# Design review of a minibinder against a bacterial DUF35 domain-containing protein

Target, a DUF35 domain-containing protein: MALATKPVQELIEVQELMSIPLVFSTGPTMGRFLAEIRDHKRIWANQCPNCGRTQLPPRIVCAECNVEVTEWVELKTSGQVVVFDVVYVPTINPLTGKMREVPYTTCSIKLDGGDATLMHFLDETDPKKLRVGQRVEAVFRPDGERTGNVLDILYFHVIPD

Starting binder: GYHDLSPEQRYIFEEVSEQLELNLKLLEKMGYEITDEVFKDAAKTSMIDMGYNFDEDSFYDFIDFYLENH

Co-folded model of the target and the binder:
């Protein structure tokens, strides 16, 4: 079975996916958040003045308190594994149109500097080498290749014990 | 909840849903049983691949959105 057999259909699919960030204008808060990733490889959250919760991405109101949130907090690009899943079923990588090799690892990562989490891929796929609490570090797209989206982070590298 | 989605967020969830449907149909054609585990794995991967994976609540909101509309 050929998944990407016709150039026109495959091209349209890729173009639609690559243009998703351009369909909706981001507000100043989200725009600043994404620009910091693109330009400086910095991950920002904001922090509710009432309850102290860290929000990733930053939001103009606190989801819990419904008060305006204006205090920004820089998170580190390092963190720890909260949960992981080693996936043994293939999926299509929408950027390449090719089947993703299995196994691959998805993860929820708590970033240092706050109580916020991010879902992403890890570069370790051997379940015997993975554990909750492992230290990880973001690996970014090279300079000049970042476009201002969360996928400017390619994956998290598992730091060996 | 997902019932409070902005129009922007709803559009994004619809795009992730299309990617998830593609993956689920492909897996069925390849002979995989779509168990809860396979569904959740494909959903999380689709969220990550589309760049809409900022926080834990977004994943659960997407799952609820998908199941109610599909």
């Amino acid at each position: 079975m050929a998944l990407a057999t016709k150039p026109v259909q495959e091209l349209i699919e890729v173009q639609e996916l690559m243009s998703i960030p351009l369909v909706f204008s981001t507000g100043p808060t989200m725009g600043r958040f994404l620009a910091e990733i693109r330009d400086h490889k910095r991950i920002w959250a904001n922090q509710c003045p009432n309850c102290g919760r860290t929000q990733l991405p930053p939001r103009i109101v606190c989801a819990e308190c419904n008060v305006e949130v204006t205090e920004w907090v820089e998170l580190k690009t390092s963190g720890q594994v909260v949960v992981f899943d080693v996936v043994y079923v293939p999926t299509i990588n929408p950027l390449t149109g090719k089947m993703r090799e299995v196994p691959y690892t998805t993860c929820s990562i708590k970033l240092d500097g706050g109580d916020a989490t991010l879902m992403h891929f890890l570069d370790e796929t051997d379940p015997k080498k993975l554990r909750v609490g492992q230290r990880v570090e973001a690996v970014f797209r090279p300079d000049g290749e970042r476009t201002g989206n969360v996928l400017d982070i390619l994956y998290f590298h598992v730091i060996p014990d | 909840g997902y019932h409070d989605l902005s129009p922007e967020q709803r559009y994004i969830f619809e795009e992730v849903s299309e990617q998830l449907e593609l993956n689920l149909k492909l897996l069925e054609k390849m002979g995989y049983e779509i168990t809860d585990e396979v569904f959740k794995d494909a959903a999380k991967t689709s969220m990550i691949d589309m760049g809409y994976n900022f926080d834990e609540d977004s994943f659960y909101d997407f799952i609820d959105f998908y199941l109610e509309n599909h």

All structures and changes in binding described here were predicted by computation, and none was measured.

Round 1. I48Y changed a residue in the binder's second helix that lay against target strand residues T106, M119, H120 and F121. With this edit, predicted affinity fell sharply from that of the starting design, which remained the incumbent. The variant could not be placed reliably on the target. A site that accommodated the compact, nonpolar isoleucine probably had no room for a rigid ring tipped with a hydroxyl.

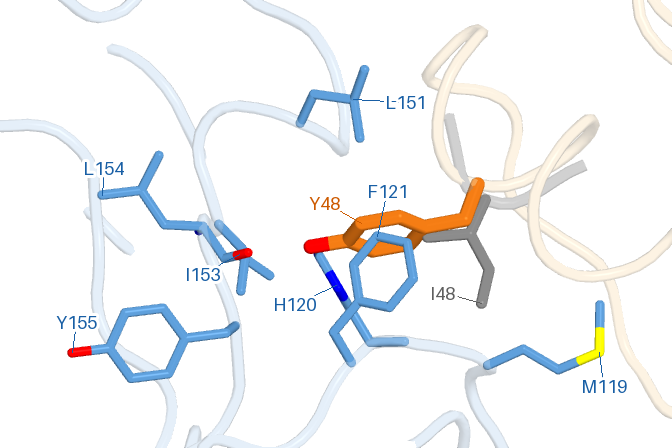
I48Y laid onto the earlier pose near target M119, H120 and F121, with the old side chain gray, the new one orange and target residues blue. Only one of the repeated predictions is pictured each time, with dashes for its possible hydrogen bonds; some don't hold up in repeat predictions, and the text doesn't count them.

Round 2. F59S replaced a third-helix ring that touched target M119. The variant was predicted to bind about as strongly as the incumbent, and was not carried forward. The pose shifted and the small, polar serine still reached M119, suggesting that this contact did not require an aromatic ring.

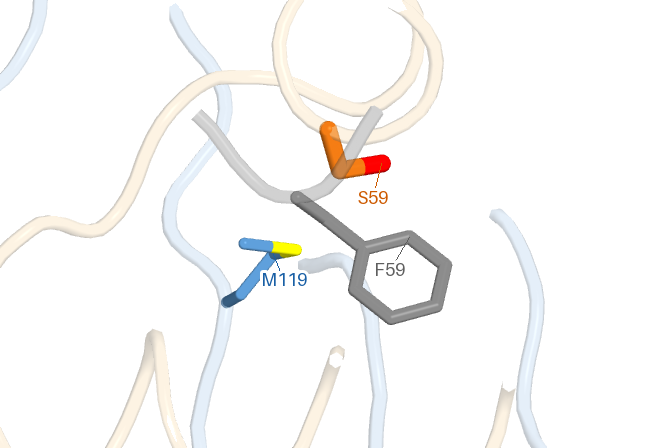
F59S beside target M119.

Round 3. L22G+T45L edited the first two helices. Binder L22 had only grazed target I92, while T45 had hydrogen-bonded to target Y104 and rested against Y104 and F121. The variant was expected to bind far less avidly than the incumbent. No dependable pose emerged. Glycine may have loosened the helix, and leucine had no hydroxyl for the hydrogen bond, but the two effects could not be separated.

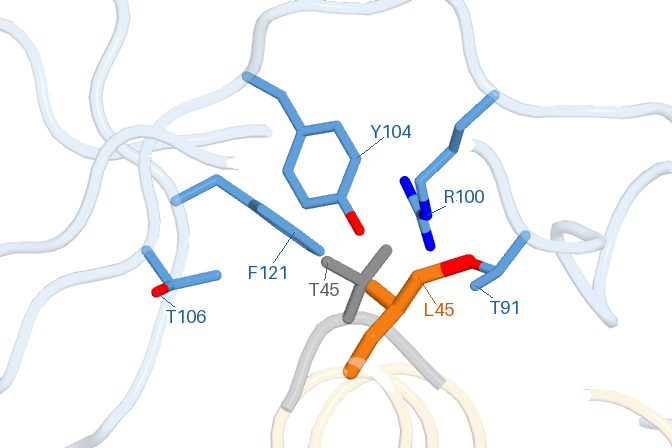
T45L among target T91, Y104, T106 and F121.

Round 4. L26A+M30E changed two first-helix residues facing a target loop: L26 had touched target I92, and binder M30 had touched target P90 and M99. According to the prediction, the pair made the binder better at holding the target, and the variant became the incumbent. In a shifted pose, A26 met both I92 and M99, while E30 had no lasting contact. Binder E8, Y11 and D41 gained contacts with target I60, S25 and V89, respectively, although others disappeared, including a backbone hydrogen bond from binder N53 to target M119. Less hydrophobic bulk may have let the helix settle against the loop, but neither edit was tested alone.

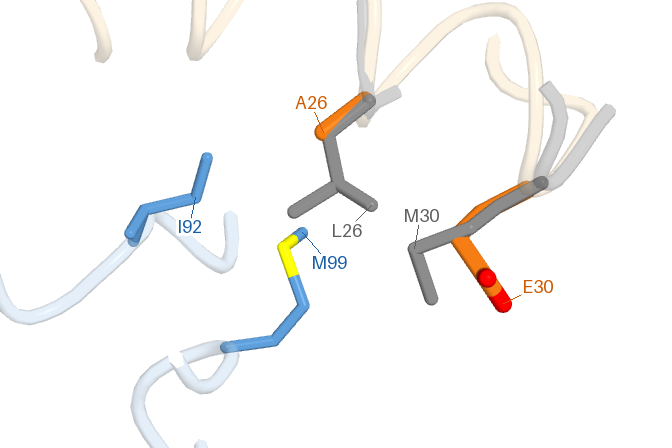
L26A+M30E near target I92 and M99, with the old binder laid onto the new pose.

Round 5. E8R+L27R put two arginines into the first helix. E8 had hydrogen-bonded to the backbone of target M30 and touched target I60; L27 had covered target V89 and P90. With these edits introduced, computed affinity fell steeply. R8 only brushed target F24, S25 and T26, whereas R27 stayed on V89 and hydrogen-bonded to the V89 and P90 backbone. Those new bonds apparently could not offset losing the E8 contacts, bringing charge to a nonpolar patch, or both.

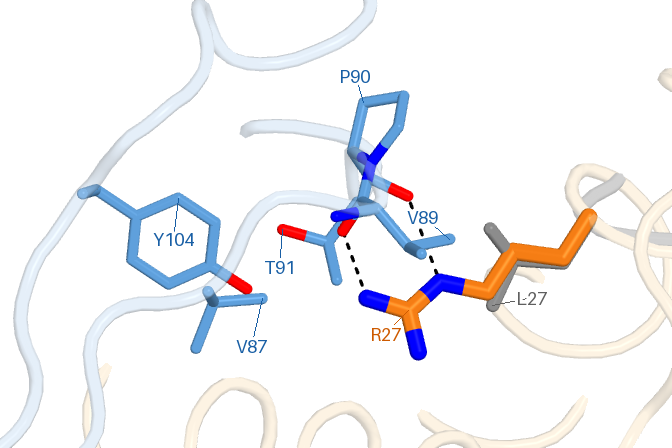
L27R near target V89, P90 and T91, with the old binder laid onto the new pose.

Round 6. A26V enlarged the first-helix alanine that sat against target I92 and M99. With valine there, predicted affinity fell. V26 kept M99 but lost I92 as the binder shifted. Its branched side chain may have fitted the loop less closely, and valine is also less suited to a helix than alanine.

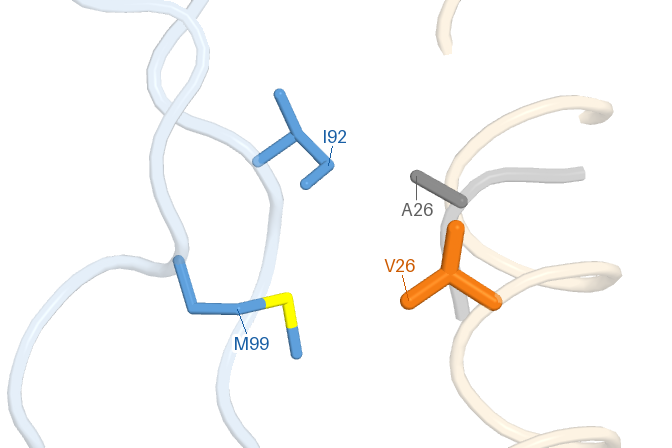
A26V beside target I92 and M99.

Round 7. M50A shortened a second-helix residue that had only skimmed target V150. The variant was modelled as binding less strongly than the incumbent. A50 made no consistent contact, and in the altered pose binder E8 and Y11 left target I60 and S25. The methionine's marginal contact did not explain the loss; it may have supported the binder's own fold.

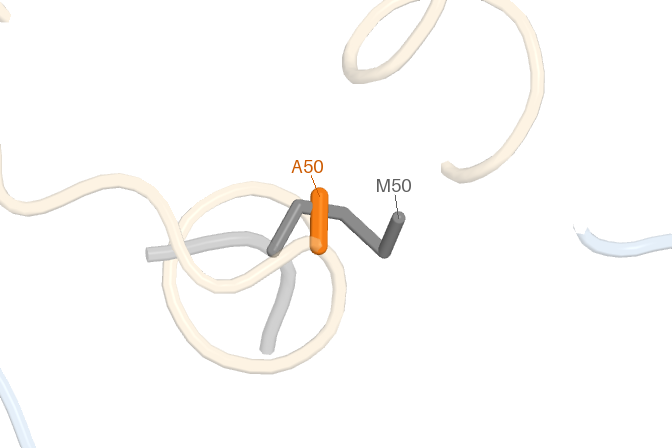
M50A, with no target residue close enough to be drawn.

Round 8. Q19E+T45A altered two hydrogen-bonding residues. Q19, in the first helix, had bonded to the backbone of target I92; T45 had bonded to target Y104 while nestling among T91, Y104 and F121. The variant was expected to bind less avidly than the incumbent. E19 scarcely reached target I92 and P94, and A45 retained T91 and Y104 but lost F121. Both hydrogen bonds vanished, plausibly because neither new side chain could act as a donor, though each edit's share of the cost was unknown.

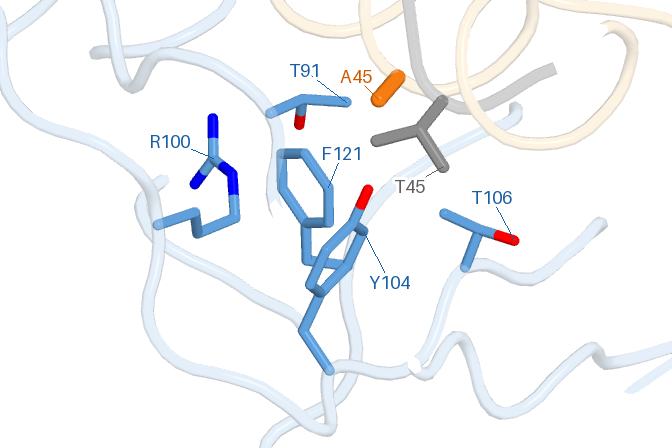
T45A among target T91, Y104 and F121.

Round 9. G51K added a long, charged side chain to the loop after the second helix, where glycine had lightly touched target M30, P57 and V150. According to the prediction, it made the binder much worse at holding the target. K51 merely grazed V150, and the pose moved. Direct contacts did not account for so large a loss; the loop may have needed glycine's small size or backbone freedom.

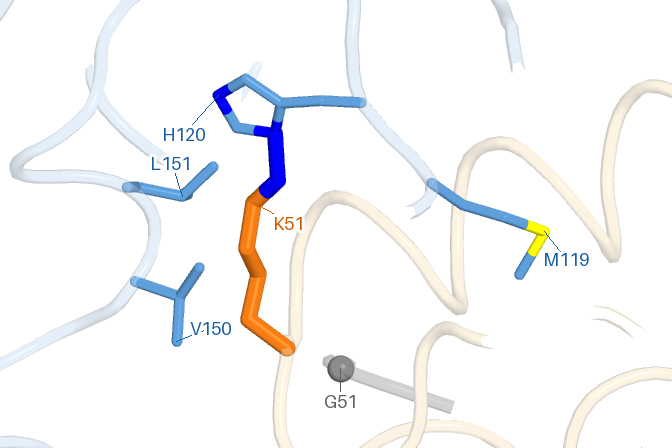
G51K near target M119, H120, V150 and L151.

Round 10. I48R returned to the isoleucine seated on target T106, M119, H120 and F121. With arginine introduced, predicted affinity fell. R48 lost H120 but kept the other partners, and binder E8 gained a salt bridge to target R59. Arginine's flexible stem probably imitated some of the isoleucine's packing, at the price of putting a charge on a largely nonpolar surface.

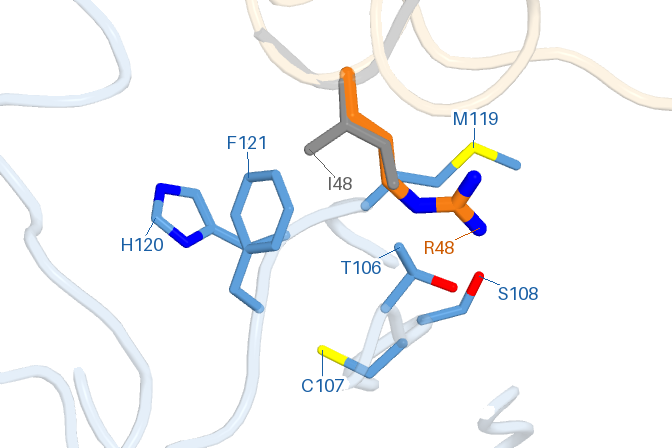
I48R with target T106, M119, H120 and F121.

Round 11. T45F+D49L made two second-helix positions hydrophobic. T45 had touched target T91, Y104 and F121 and hydrogen-bonded to Y104; D49 had rested on target P94 and formed a salt bridge with target R100. With the pair, computed affinity dropped far below the incumbent's. F45 spread onto target I92 and R100, and L49 met target N93, P94 and L151, but the hydrogen bond and salt bridge were gone. Broader nonpolar contact seemed a poor substitute for these polar pairings.

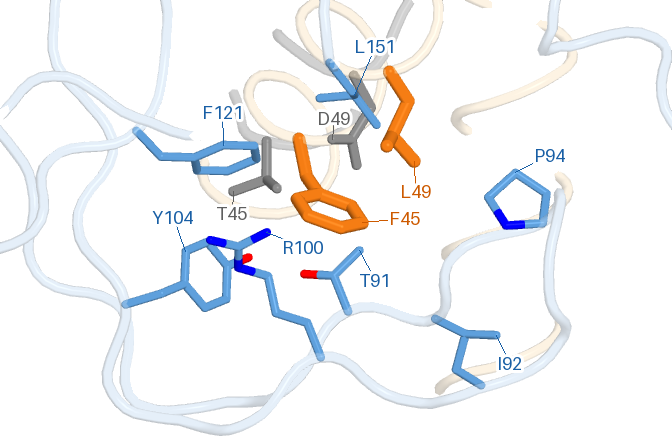
T45F+D49L among target P94, R100, Y104 and F121.

Round 12. A26E+G51N replaced the alanine against target I92 and M99 and the loop glycine at the fringe of target M30, P57 and V150. The variant was predicted to bind less strongly than the incumbent. E26 kept both partners, and N51 lay against V150 and hydrogen-bonded to its backbone, but binder L27 slipped off target V89. A charge beside nonpolar residues, a less pliable loop, or both could have been responsible.

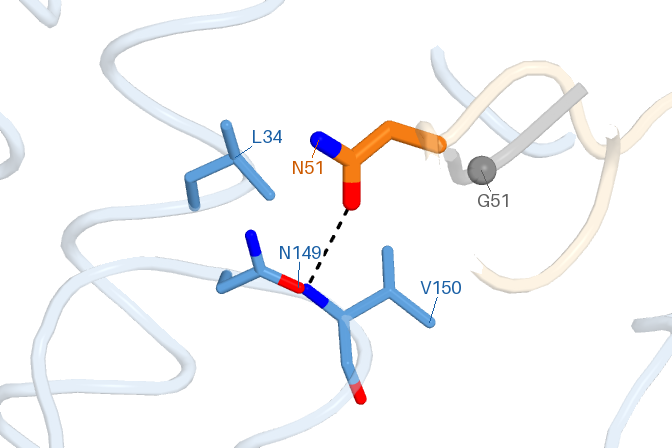
G51N near target L34, N149 and V150.

Round 13. Y32R+D49N changed the tyrosine in the binder's first loop, which touched target P90, and the aspartate that touched target P94 and paired with target R100. The variant was expected to bind less avidly than the incumbent. R32 still met P90, while N49 touched target P94 and L151 and hydrogen-bonded to R100. Trading a salt bridge for a neutral hydrogen bond was a plausible cause, although Y32R may have contributed.

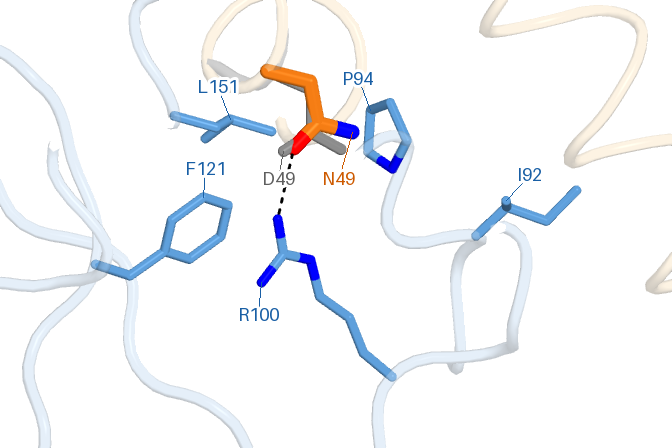
D49N near target P94, R100 and L151.

Round 14. A42R+D49M edited the second helix, where A42 had just reached target T91 and D49 had engaged target P94 and R100. According to the prediction, the pair left the binder far worse at holding the target. R42 touched target V89 and T91 and hydrogen-bonded to the V89 and P90 backbone; M49 met target N93, P94 and F121. The salt bridge was lost, and binder N23 and A26 no longer packed against target T91 and M99. The missing charge pair, or displacement by the bulky arginine, may have outweighed the new contacts.

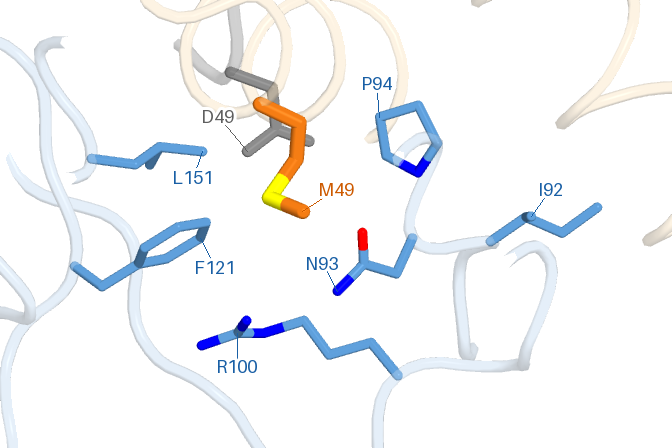
D49M among target N93, P94, R100 and F121.

Round 15. Y32F removed the hydroxyl from the loop tyrosine resting on target P90. With phenylalanine introduced, predicted affinity held about steady, and the incumbent stayed. F32 kept the P90 contact, suggesting that the hydroxyl added little.

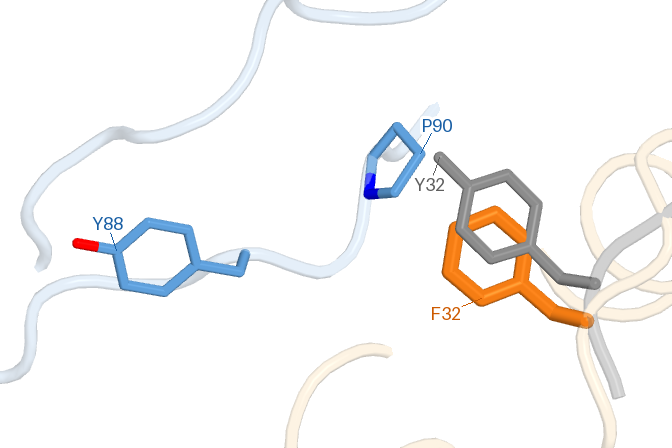
Y32F beside target Y88 and P90.

Round 16. N53G removed a side chain from the binder's second loop, where asparagine had hydrogen-bonded to the backbone of target L56 and M119 and touched target P57 and M119. With this edit, predicted affinity rose, and the variant became the incumbent. In the new pose, binder G53 and F54 both made backbone-to-backbone hydrogen bonds with M119. In the third helix, E56 gained a hydrogen bond to target S108, and F59 met M119. Glycine probably let the loop approach the target strand and pair with it directly.

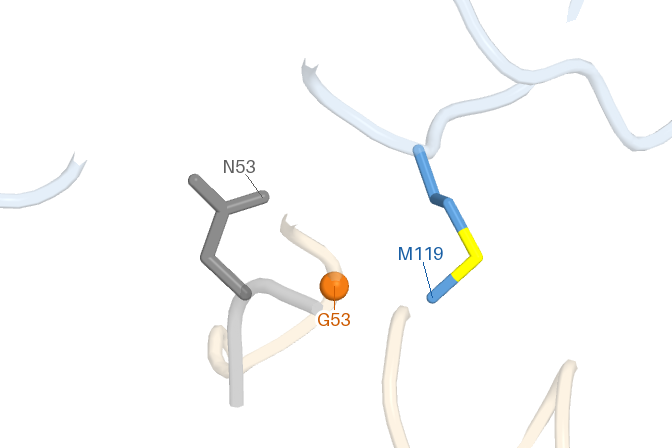
N53G beside target M119, with the old binder laid onto the new pose.

Round 17. F39L+N69R changed residues in the second and third helices, neither in regular contact with the target. The variant was predicted to bind about as strongly as the incumbent, which was retained. The pose shifted, but both new residues remained outside the interface, which probably explained the tolerance.

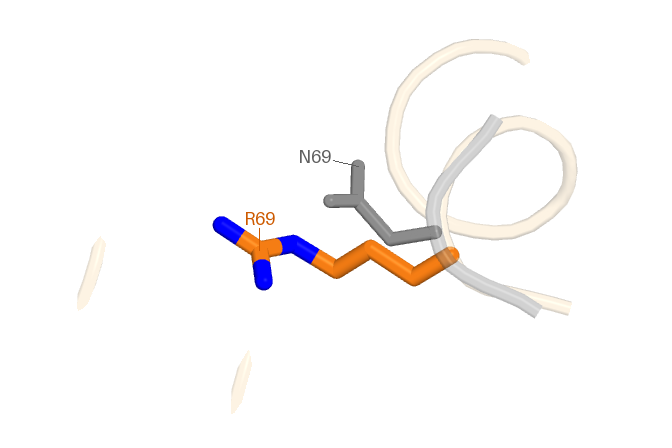
N69R, with no target residue close enough to be drawn.

The best design came from round 16 and carried L26A+M30E+N53G. It was predicted to bind better than the starting design, through a confidently modelled interface.

Final binder: GYHDLSPEQRYIFEEVSEQLELNLKALEKEGYEITDEVFKDAAKTSMIDMGYGFDEDSFYDFIDFYLENH

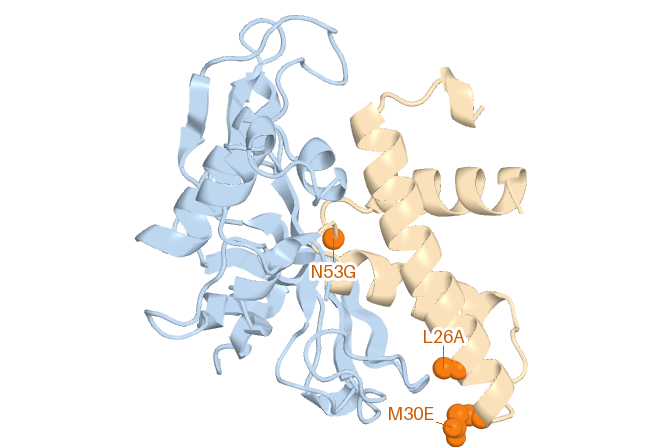
The whole final complex, with the target pale blue, the binder pale orange and side chains that differ from the start as orange spheres.

Against the target's strands, the predictions favored a compact hydrophobic residue at binder position 48, threonine at 45 to hydrogen-bond with target Y104, and glycine at 53 for backbone pairing with target M119. Against the target's loop, they favored alanine at 26, adopted together with glutamate at 30. Paired edits also supported keeping a nonpolar L27 on target V89 and P90, a donor such as Q19 for the backbone of target I92, and an acidic D49 opposite target R100; the evidence for T45 was likewise from pairs. Binder F54 covered a hydrophobic patch of target F33, L56, P57, L118 and V150, but was never varied.

The predictions disfavored tyrosine or arginine at binder position 48, valine at 26, trimming M50 and replacing G51. They also disfavored variants that gained contacts through bulkier side chains while giving up an existing hydrogen bond or salt bridge.